A glycine in a surface loop, with no side chain to shield its backbone, marks this site on the target, a Cupin type-2 domain-containing protein. The binder is a nanobody, numbered sequentially like the target rather than by an antibody scheme. Every structure and outcome here is a computed prediction, and none is a laboratory measurement.

Target sequence: MLMKGYVKNIEKLSLENENFRKVLYTAKNSQLVVMSLKSGEDIGEEIHQLDQFIRCESGEGKAVLDGVPHEIEDGFVVVVPAGAKHNVVNTSQEKPLKLYTLYSPPNHKDGVTHKTKAEAEADDEHFDSVTTE

Starting nanobody: EVQLVESGGGLVQAGGSLRLSCAASGSTSSFYLMGWYRQAPGKQRVVVASIYSDGSTYYSNSVKGRFTISRDNAKNTVYLQMNSLKPEDTAVYYCWLLDRRMRDYWGQGTQVTVSS

Backbone model:
């Protein structure tokens, strides 16, 4: 069976997304997710055993990688290698931080949407090997 | 408001040791990271070592294995034990704190000079 793949305007999807987390597409070896952080909100300090690419499409914040903070803004990338302790925080008092991220391999269940950070923290979901296709 | 007070800098011969201390006062329960940056003459200020409130540590490659960062949470104090000092460690060492709102606070700096 042939796969369709995923071809979309990720800038537009990232900027329009109002959910804390929304999984867009899950392949065998990668997973595309958009995120939106409210003022002062963070993704959450964590360590995972996968690589994660994070691109900032709009806003300003800090990425803290293994005890070292880095300023981020529009156009910045953060690459989190497996095993690194990390967090991303919206430091703006006015604007959301709009991100997209690619997990390699997938981290979340396909199709997950968390409208708020509280919802994400309450959901004990993990990638269960089910891909979009 | 957070205030940082450093101590322990000075002149030491290569191969020697120094211990830096930094006491934080004010609203220190909001601390996320504490640590040390250094600035050598004509160079940018760079991270040396840091410690999370949970005790997890980071060391730059240039000091890993020679320096040890530790903390006393009861006193809101962070320490940098610097062993096997080299002339290239000569710099002004700044205590640094990042609070949970991601605001940076800096000490006044303490000079460390390592002579041959």
């Amino acid at each position: 069976m042939l796969m369709k793949g995923y071809v979309k305007n990720i800038e537009k999807l990232s900027l329009e997304n109002e959910n804390f987390r929304k999984v867009l597409y899950t392949a065998k070896n990668s997973q595309l997710v958009v995120m939106s952080l409210k003022s002062g909100e963070d993704i959450g300090e964590e360590i995972h055993q996968l690589d994660q690419f994070i691109r900032c499409e709009s806003g300003e914040g800090k990425a803290v990688l293994d005890g070292v903070p880095h300023e981020i803004e529009d156009g910045f990338v953060v690459v989190v290698p497996a095993g690194a302790k990390h967090n991303v925080v919206n430091t703006s008092q006015e604007k959301p931080l709009k991100l997209y991220t690619l997990y390699s391999p997938p981290n979340h269940k396909d199709g997950v949407t968390h409208k708020t950070k509280a919802e994400a923290e309450a959901d004990d979901e993990h990638f269960d090997s089910v891909t979009t296709e | 408001e957070v205030q940082l007070v450093e101590s322990g800098g000075g002149l030491v011969q290569a191969g020697g040791s120094l211990r830096l201390s930094c006491a934080a006062s004010g609203s220190t329960s909001s601390f996320y990271l504490m640590g040390w940056y250094r600035q050598a003459p004509g160079k940018q200020r760079v991270v040396v070592a840091s410690i999370y409130s949970d005790g997890s540590t980071y060391y730059s490659n240039s000091v890993k294995g020679r320096f040890t960062i530790s903390r006393d949470n009861a006193k809101n104090t962070v320490y940098l034990q610097m062993n096997s000092l080299k002339p290239e460690d000569t710099a002004v060492y700044y205590c640094w704190l990042l609070d949970r709102r991601m605001r940076d606070y800096w000490g006044q700096g303490t000079q460390v000079t390592v002579s041959s």

That glycine is the target's Gly67. The site also includes Glu45, Asp66, Lys85 and Thr91 in loops, and Lys62, Val64, Val68, Pro69, Glu71, Asn87 and Val89 in strands. Each step changes the running best, initially the starting nanobody, and its changes are carried forward only if the modelled interface improves.

## Step 1: Positions 33 and 52

Problem: What happens with valine in place of Leu33 in CDR1 and phenylalanine in place of Tyr52 in CDR2?

Solution: The modelled interface deteriorates sharply. Both original residues rest against the target's Gly67, and Tyr52 also hydrogen-bonds to its backbone and touches Glu45 and Lys85. The variant cannot be placed reliably, so blaming the shorter valine or the missing hydroxyl is only inference.

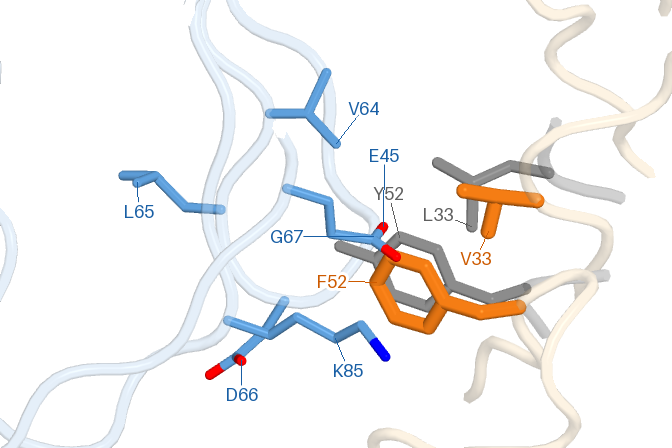
Phe52 and Val33 near the target's Glu45, Gly67 and Lys85, with old side chains gray, new ones orange and target residues blue. Only one of the repeated predictions is pictured each time, with dashes for its possible hydrogen bonds; a bond that most other predictions lack is treated as absent in the text.

## Step 2: Positions 58 and 98

Problem: How does the binder fare with glutamine in place of Tyr58 in CDR2 and tyrosine in place of Leu98 in CDR3?

Solution: A large deterioration follows, leaving no dependable pose. Tyr58 normally covers the target's Asp66 and Val68, while Leu98 meets Pro69. Glutamine gives up a flat ring, and tyrosine may crowd the proline.

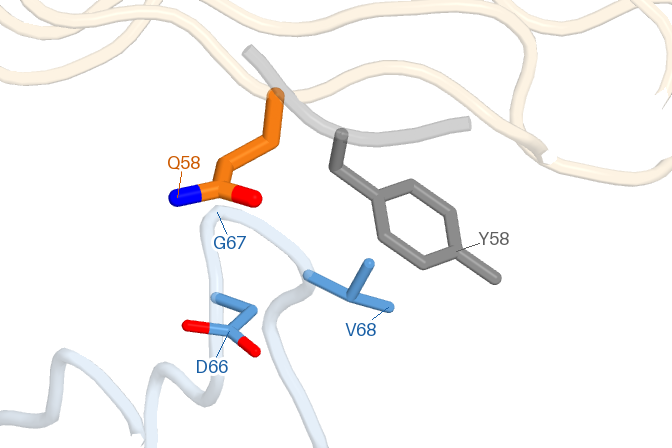
Glutamine in place of Tyr58, beside the target's Asp66, Gly67 and Val68.

## Step 3: Positions 102 and 104

Problem: Within CDR3, what comes of isoleucine in place of Met102 and glutamate in place of Asp104?

Solution: The interface deteriorates badly. Met102 lies against the target's Lys62, Val64, Val89 and Thr91, with a backbone hydrogen bond to Lys62. Ile102 keeps only Val89 and shifts toward Gly40 and Asp42, while Glu104 preserves the salt bridge to Lys62. The binder's Tyr37 replaces Leu98 against Pro69, and its Tyr32 leaves Val64. Branched isoleucine may fit poorly where flexible methionine lies, though neither change is isolated.

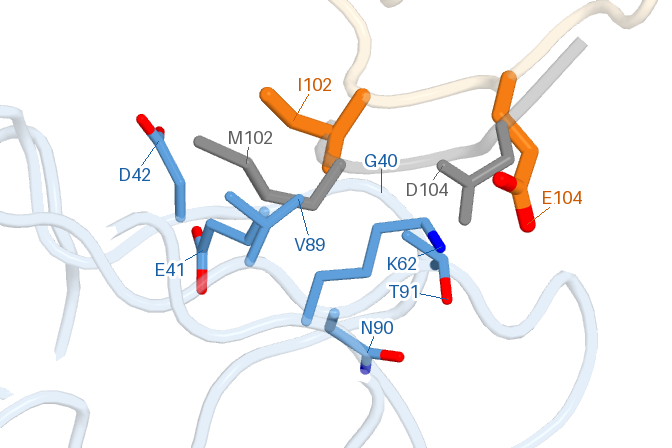
Ile102 and Glu104 near the target's Gly40, Asp42, Lys62 and Val89, with the old binder laid onto the new pose.

## Step 4: Positions 32 and 33

Problem: What if CDR1 takes histidine in place of Tyr32 and threonine in place of Leu33?

Solution: The model shows a severe deterioration and no trustworthy placement. Tyr32 hydrogen-bonds to the target's Glu45 while touching Val64, a span histidine may be too short to cover. Threonine also offers Gly67 less nonpolar surface than leucine.

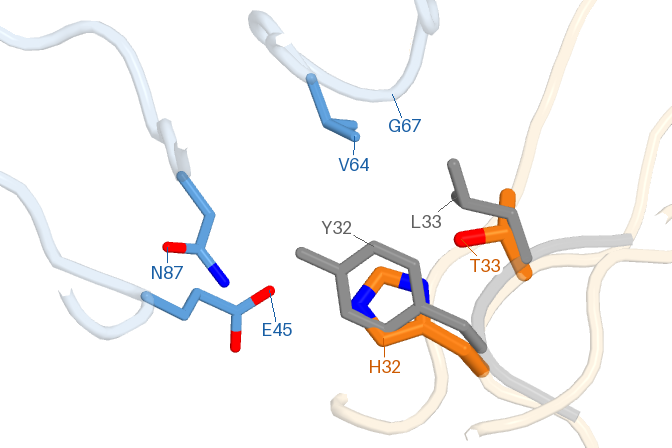
His32 and Thr33 laid onto the earlier pose, near the target's Glu45, Val64 and Gly67.

## Step 5: Positions 33 and 56

Problem: What follows from histidine in place of Leu33 and asparagine in place of Ser56 in CDR2?

Solution: The interface deteriorates greatly, and the pose becomes uncertain. A rigid, polar ring may suit the target's Gly67 less than leucine does, and asparagine may not reproduce serine's hydrogen bond to Lys85.

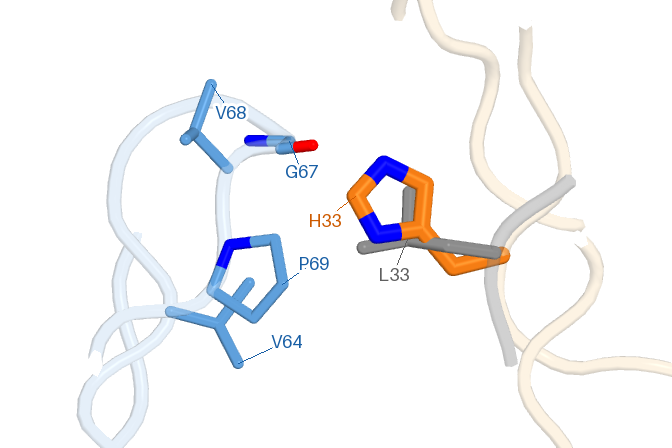
His33 laid onto the earlier pose, near the target's Val64, Gly67 and Pro69.

## Step 6: Positions 32 and 50

Problem: Where do phenylalanine in place of Tyr32 and arginine in place of Ser50 in CDR2 lead?

Solution: They bring a steep deterioration, with no credible pose. Phenylalanine lacks the hydroxyl to bond with the target's Glu45. Ser50 hydrogen-bonds to the backbone of Gly67, a close approach that probably leaves little room for arginine.

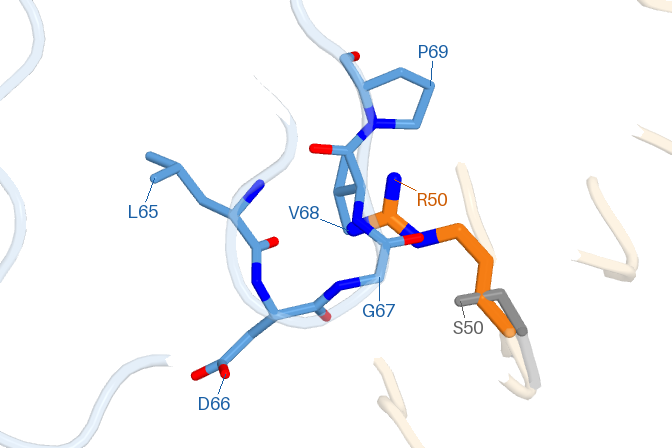
Arg50 laid onto the earlier pose, near the target's Asp66, Gly67 and Val68.

## Step 7: Positions 52 and 56

Problem: How does CDR2 respond to serine in place of Tyr52 and phenylalanine in place of Ser56?

Solution: The modelled interface deteriorates markedly. Ser52 gives up the target's Glu45 and Gly67 and only grazes Lys85. Phe56 leans on Asp66 and Lys85 but cannot keep serine's hydrogen bond. Although the binder's Tyr32 gains a bond to Asn87, a ring at 56 apparently cannot replace the one at 52.

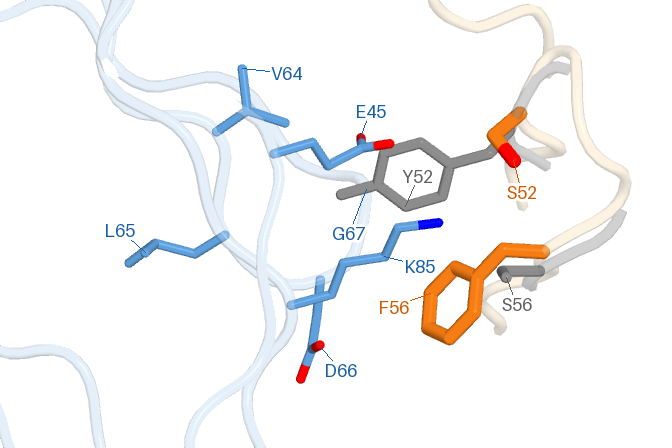
Ser52 and Phe56 with the target's Glu45, Asp66, Gly67 and Lys85.

## Step 8: Positions 54 and 58

Problem: What is the effect in CDR2 of serine in place of Asp54 and phenylalanine in place of Tyr58?

Solution: The interface holds about level, so neither change is kept. Ser54 loses the salt bridge to the target's Lys85 but removes a negative charge near Glu45, and these effects may cancel. Phe58 still covers Asp66 and Val68, suggesting that the hydroxyl is dispensable.

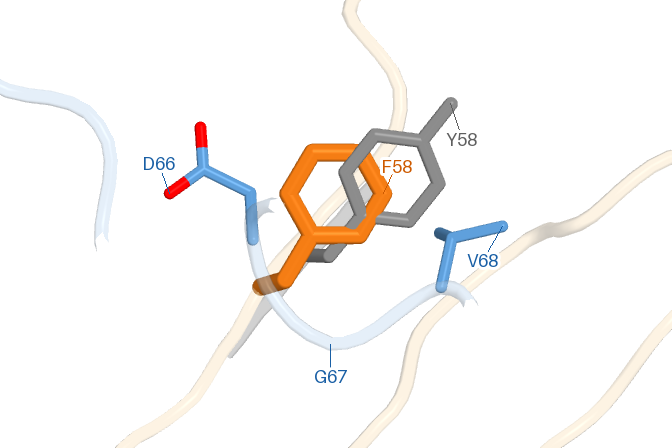
Phenylalanine in place of Tyr58, beside the target's Asp66, Gly67 and Val68.

## Step 9: Positions 54 and 58

Problem: And what of threonine in place of Asp54 with tryptophan in place of Tyr58?

Solution: Here the interface deteriorates heavily, and no pose can be trusted. Step 8 also removes the salt bridge to the target's Lys85, so suspicion falls on threonine's branching or tryptophan's bulk over Asp66 and Val68.

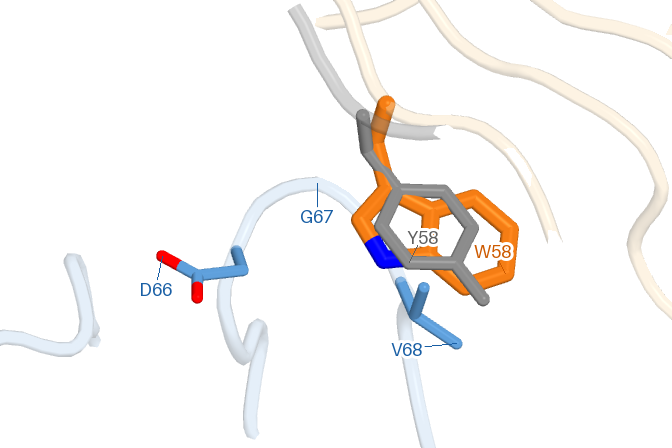
Tryptophan in place of Tyr58, with the target's Asp66, Gly67 and Val68.

## Step 10: Positions 33 and 98

Problem: What results from isoleucine in place of Leu33 and methionine in place of Leu98?

Solution: The interface deteriorates, though moderately. Ile33 stays against the target's Gly67, and Met98 extends beyond Pro69 to Lys62 and Val64. However, the binder's Tyr32 loses Val64, its Met102 no longer lies against Lys62, and its Tyr52 leaves Glu45. The longer methionine may be displacing its neighbours.

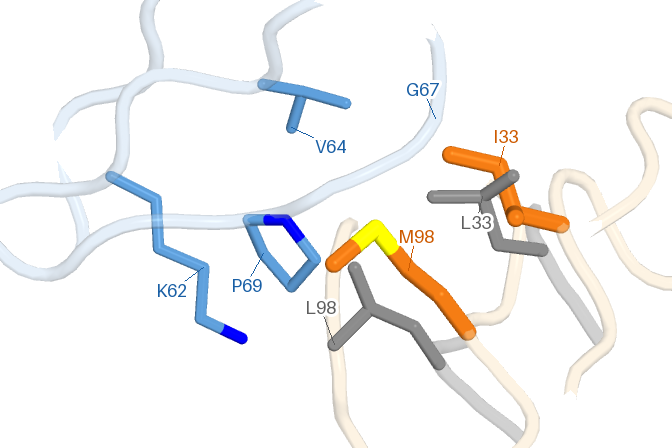
Met98 and Ile33 with the target's Lys62, Val64, Gly67 and Pro69.

## Step 11: Positions 50 and 56

Problem: How do glycine in place of Ser50 and lysine in place of Ser56 play out?

Solution: The deterioration is large. Gly50 loses the hydrogen bond to the target's Gly67, and Lys56 merely brushes Lys85, trading a hydrogen bond for possible repulsion. The binder's Tyr58 slides from Val68 to Gly67, and its Tyr32 gains contact with Glu45 and a bond to Asn87, evidently without compensating.

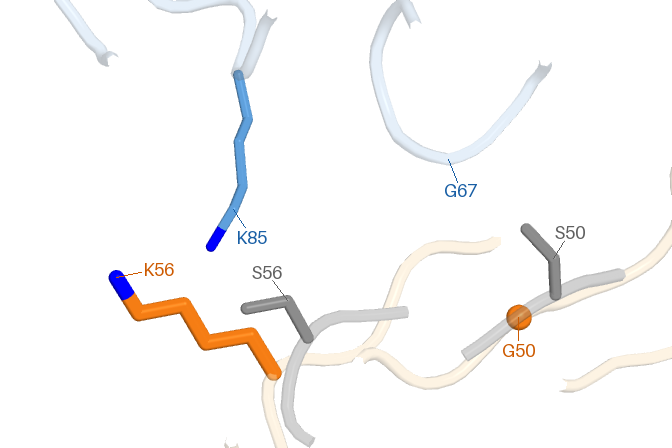
Lys56 and Gly50 with the target's Gly67 and Lys85.

## Step 12: Positions 52 and 58

Problem: What happens with tryptophan in place of Tyr52 and lysine in place of Tyr58?

Solution: The modelled interface plainly deteriorates. Trp52 adds contact with the target's Asp66 and a hydrogen bond to Glu45, but loses the bond to Gly67. Lys58 leaves Val68, forms a salt bridge with Asp66 and bonds to the Gly83 backbone. Meanwhile the binder's Ser50 loses its bond to Gly67, its Asp54 loses the salt bridge to Lys85, and its Tyr32 shifts off Val64 toward Glu45. The new contacts seem to cost more than they supply.

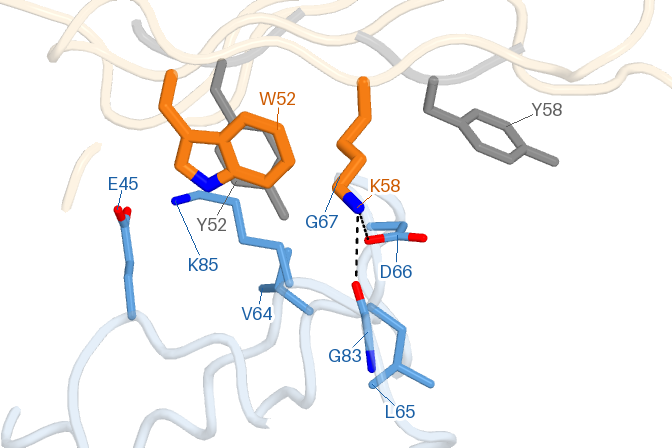
Trp52 and Lys58 with the target's Glu45, Asp66, Gly67, Gly83 and Lys85.

## Step 13: Positions 28 and 58

Problem: What comes of isoleucine in place of Thr28 in CDR1 and phenylalanine in place of Tyr58?

Solution: The interface improves, and both changes enter the running best. Position 28 makes no lasting contact before or after, and Phe58 keeps the target's Asp66 and Val68. The binder's Tyr32 gains a hydrogen bond to Asn87, but it does so in steps 7 and 11 too, so the contacts do not explain the gain.

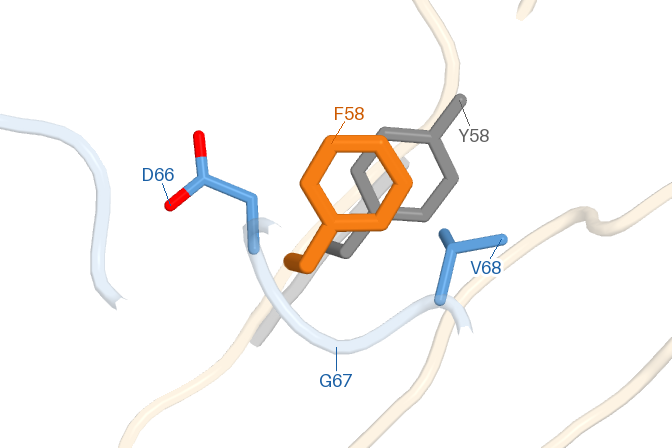
Phenylalanine in place of Tyr58, next to the target's Asp66, Gly67 and Val68.

## Step 14: Positions 32 and 54

Problem: How does the running best take asparagine in place of Tyr32 and glutamate in place of Asp54?

Solution: Its interface deteriorates sharply. Asn32 still bonds to the target's Glu45 but loses Asn87 and Val64, probably for want of reach. Glu54 keeps the salt bridge to Lys85 and avoids Glu45, yet nearby contacts lapse: the binder's Val47 with Val68, its Ser56 with Lys85, and its Phe58 with Asp66.

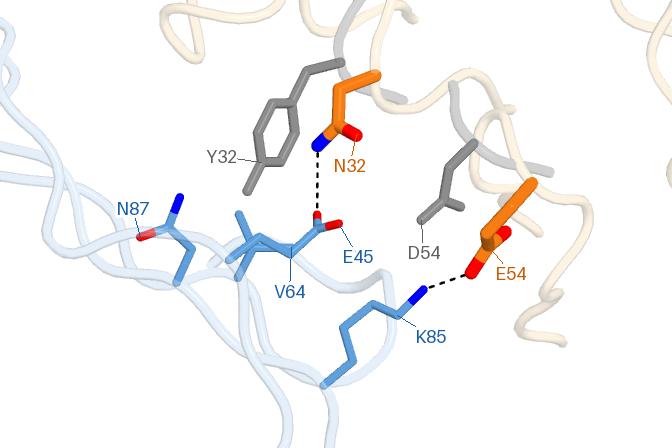
Asn32 and Glu54 with the target's Glu45, Val64, Lys85 and Asn87.

## Step 15: Positions 50 and 58

Problem: What follows from tyrosine in place of Ser50 and histidine in place of Phe58?

Solution: The interface suffers a major deterioration, and the binder has no reliable position. Tyrosine probably crowds the target's Gly67 where serine makes its bond, and histidine offers Val68 a more polar ring.

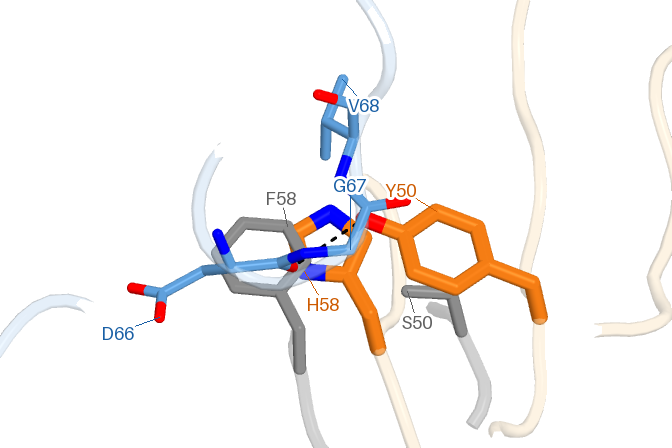
Tyr50 and His58 with the target's Asp66, Gly67 and Val68.

## Step 16: Positions 56 and 57

Problem: What does CDR2 make of threonine in place of Ser56 and isoleucine in place of Thr57?

Solution: The modelled interface improves, and both changes are kept. Thr56 only skims the target's Lys85, losing serine's hydrogen bond, while position 57 stays out of steady contact. The contacts offer no clear explanation, though these branched residues might steady the shape of CDR2.

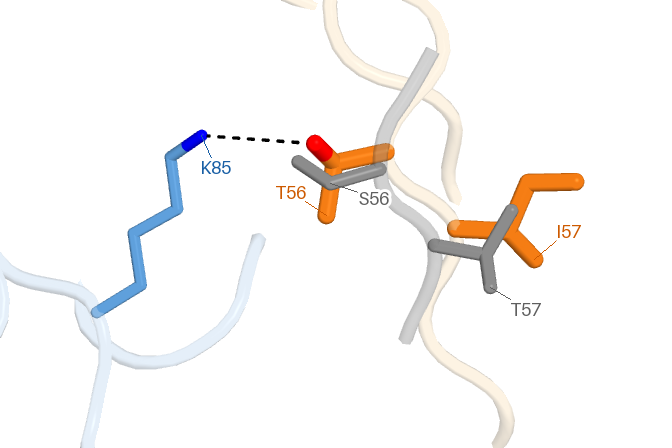
Thr56 and Ile57 with the target's Lys85.

## What the target wants

The best design overall carries Ile28, Thr56, Ile57 and Phe58, and its confidently predicted interface improves on the start.

Final nanobody: EVQLVESGGGLVQAGGSLRLSCAASGSISSFYLMGWYRQAPGKQRVVVASIYSDGTIFYSNSVKGRFTISRDNAKNTVYLQMNSLKPEDTAVYYCWLLDRRMRDYWGQGTQVTVSS

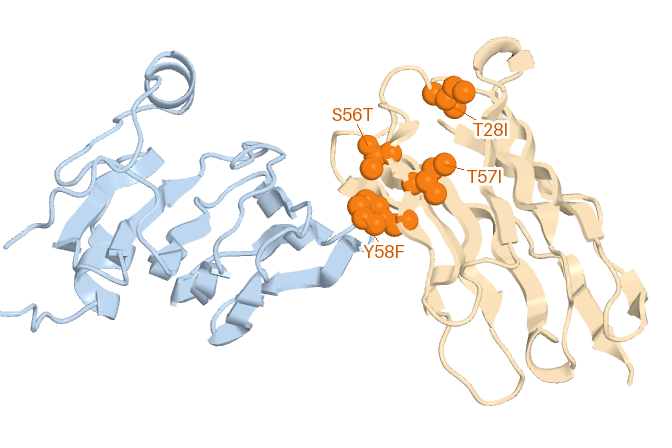
The final complex, with the target pale blue, the binder pale orange and side chains that differ from the start as orange spheres.

The predictions favor surrounding the target's Gly67 with the binder's Leu33, Ser50 and Tyr52: a nonpolar side chain, a small hydroxyl and a hydroxyl-bearing ring. They favor tyrosine at binder position 32, long enough to join Glu45, Asn87 and Val64. Position 58 suits phenylalanine or tyrosine, with Phe58 finally resting on Asp66 and Lys85.

In CDR3, the favored arrangement has nonpolar Trp96 and Leu98 against the target's Pro69, flexible Met102 across Lys62, Val89 and Thr91, and acidic Asp104 paired with Lys62. The binder's framework Val47 covers Val68. Its Asp54 salt bridge and the hydrogen bond from position 56, both to Lys85, appear negotiable.

The predictions argue against bulk or glycine at binder position 50, smaller residues at 32, 33 or 52, lysine at 56, and new contacts that displace established ones. Because every change comes in a pair, these preferences remain inferences.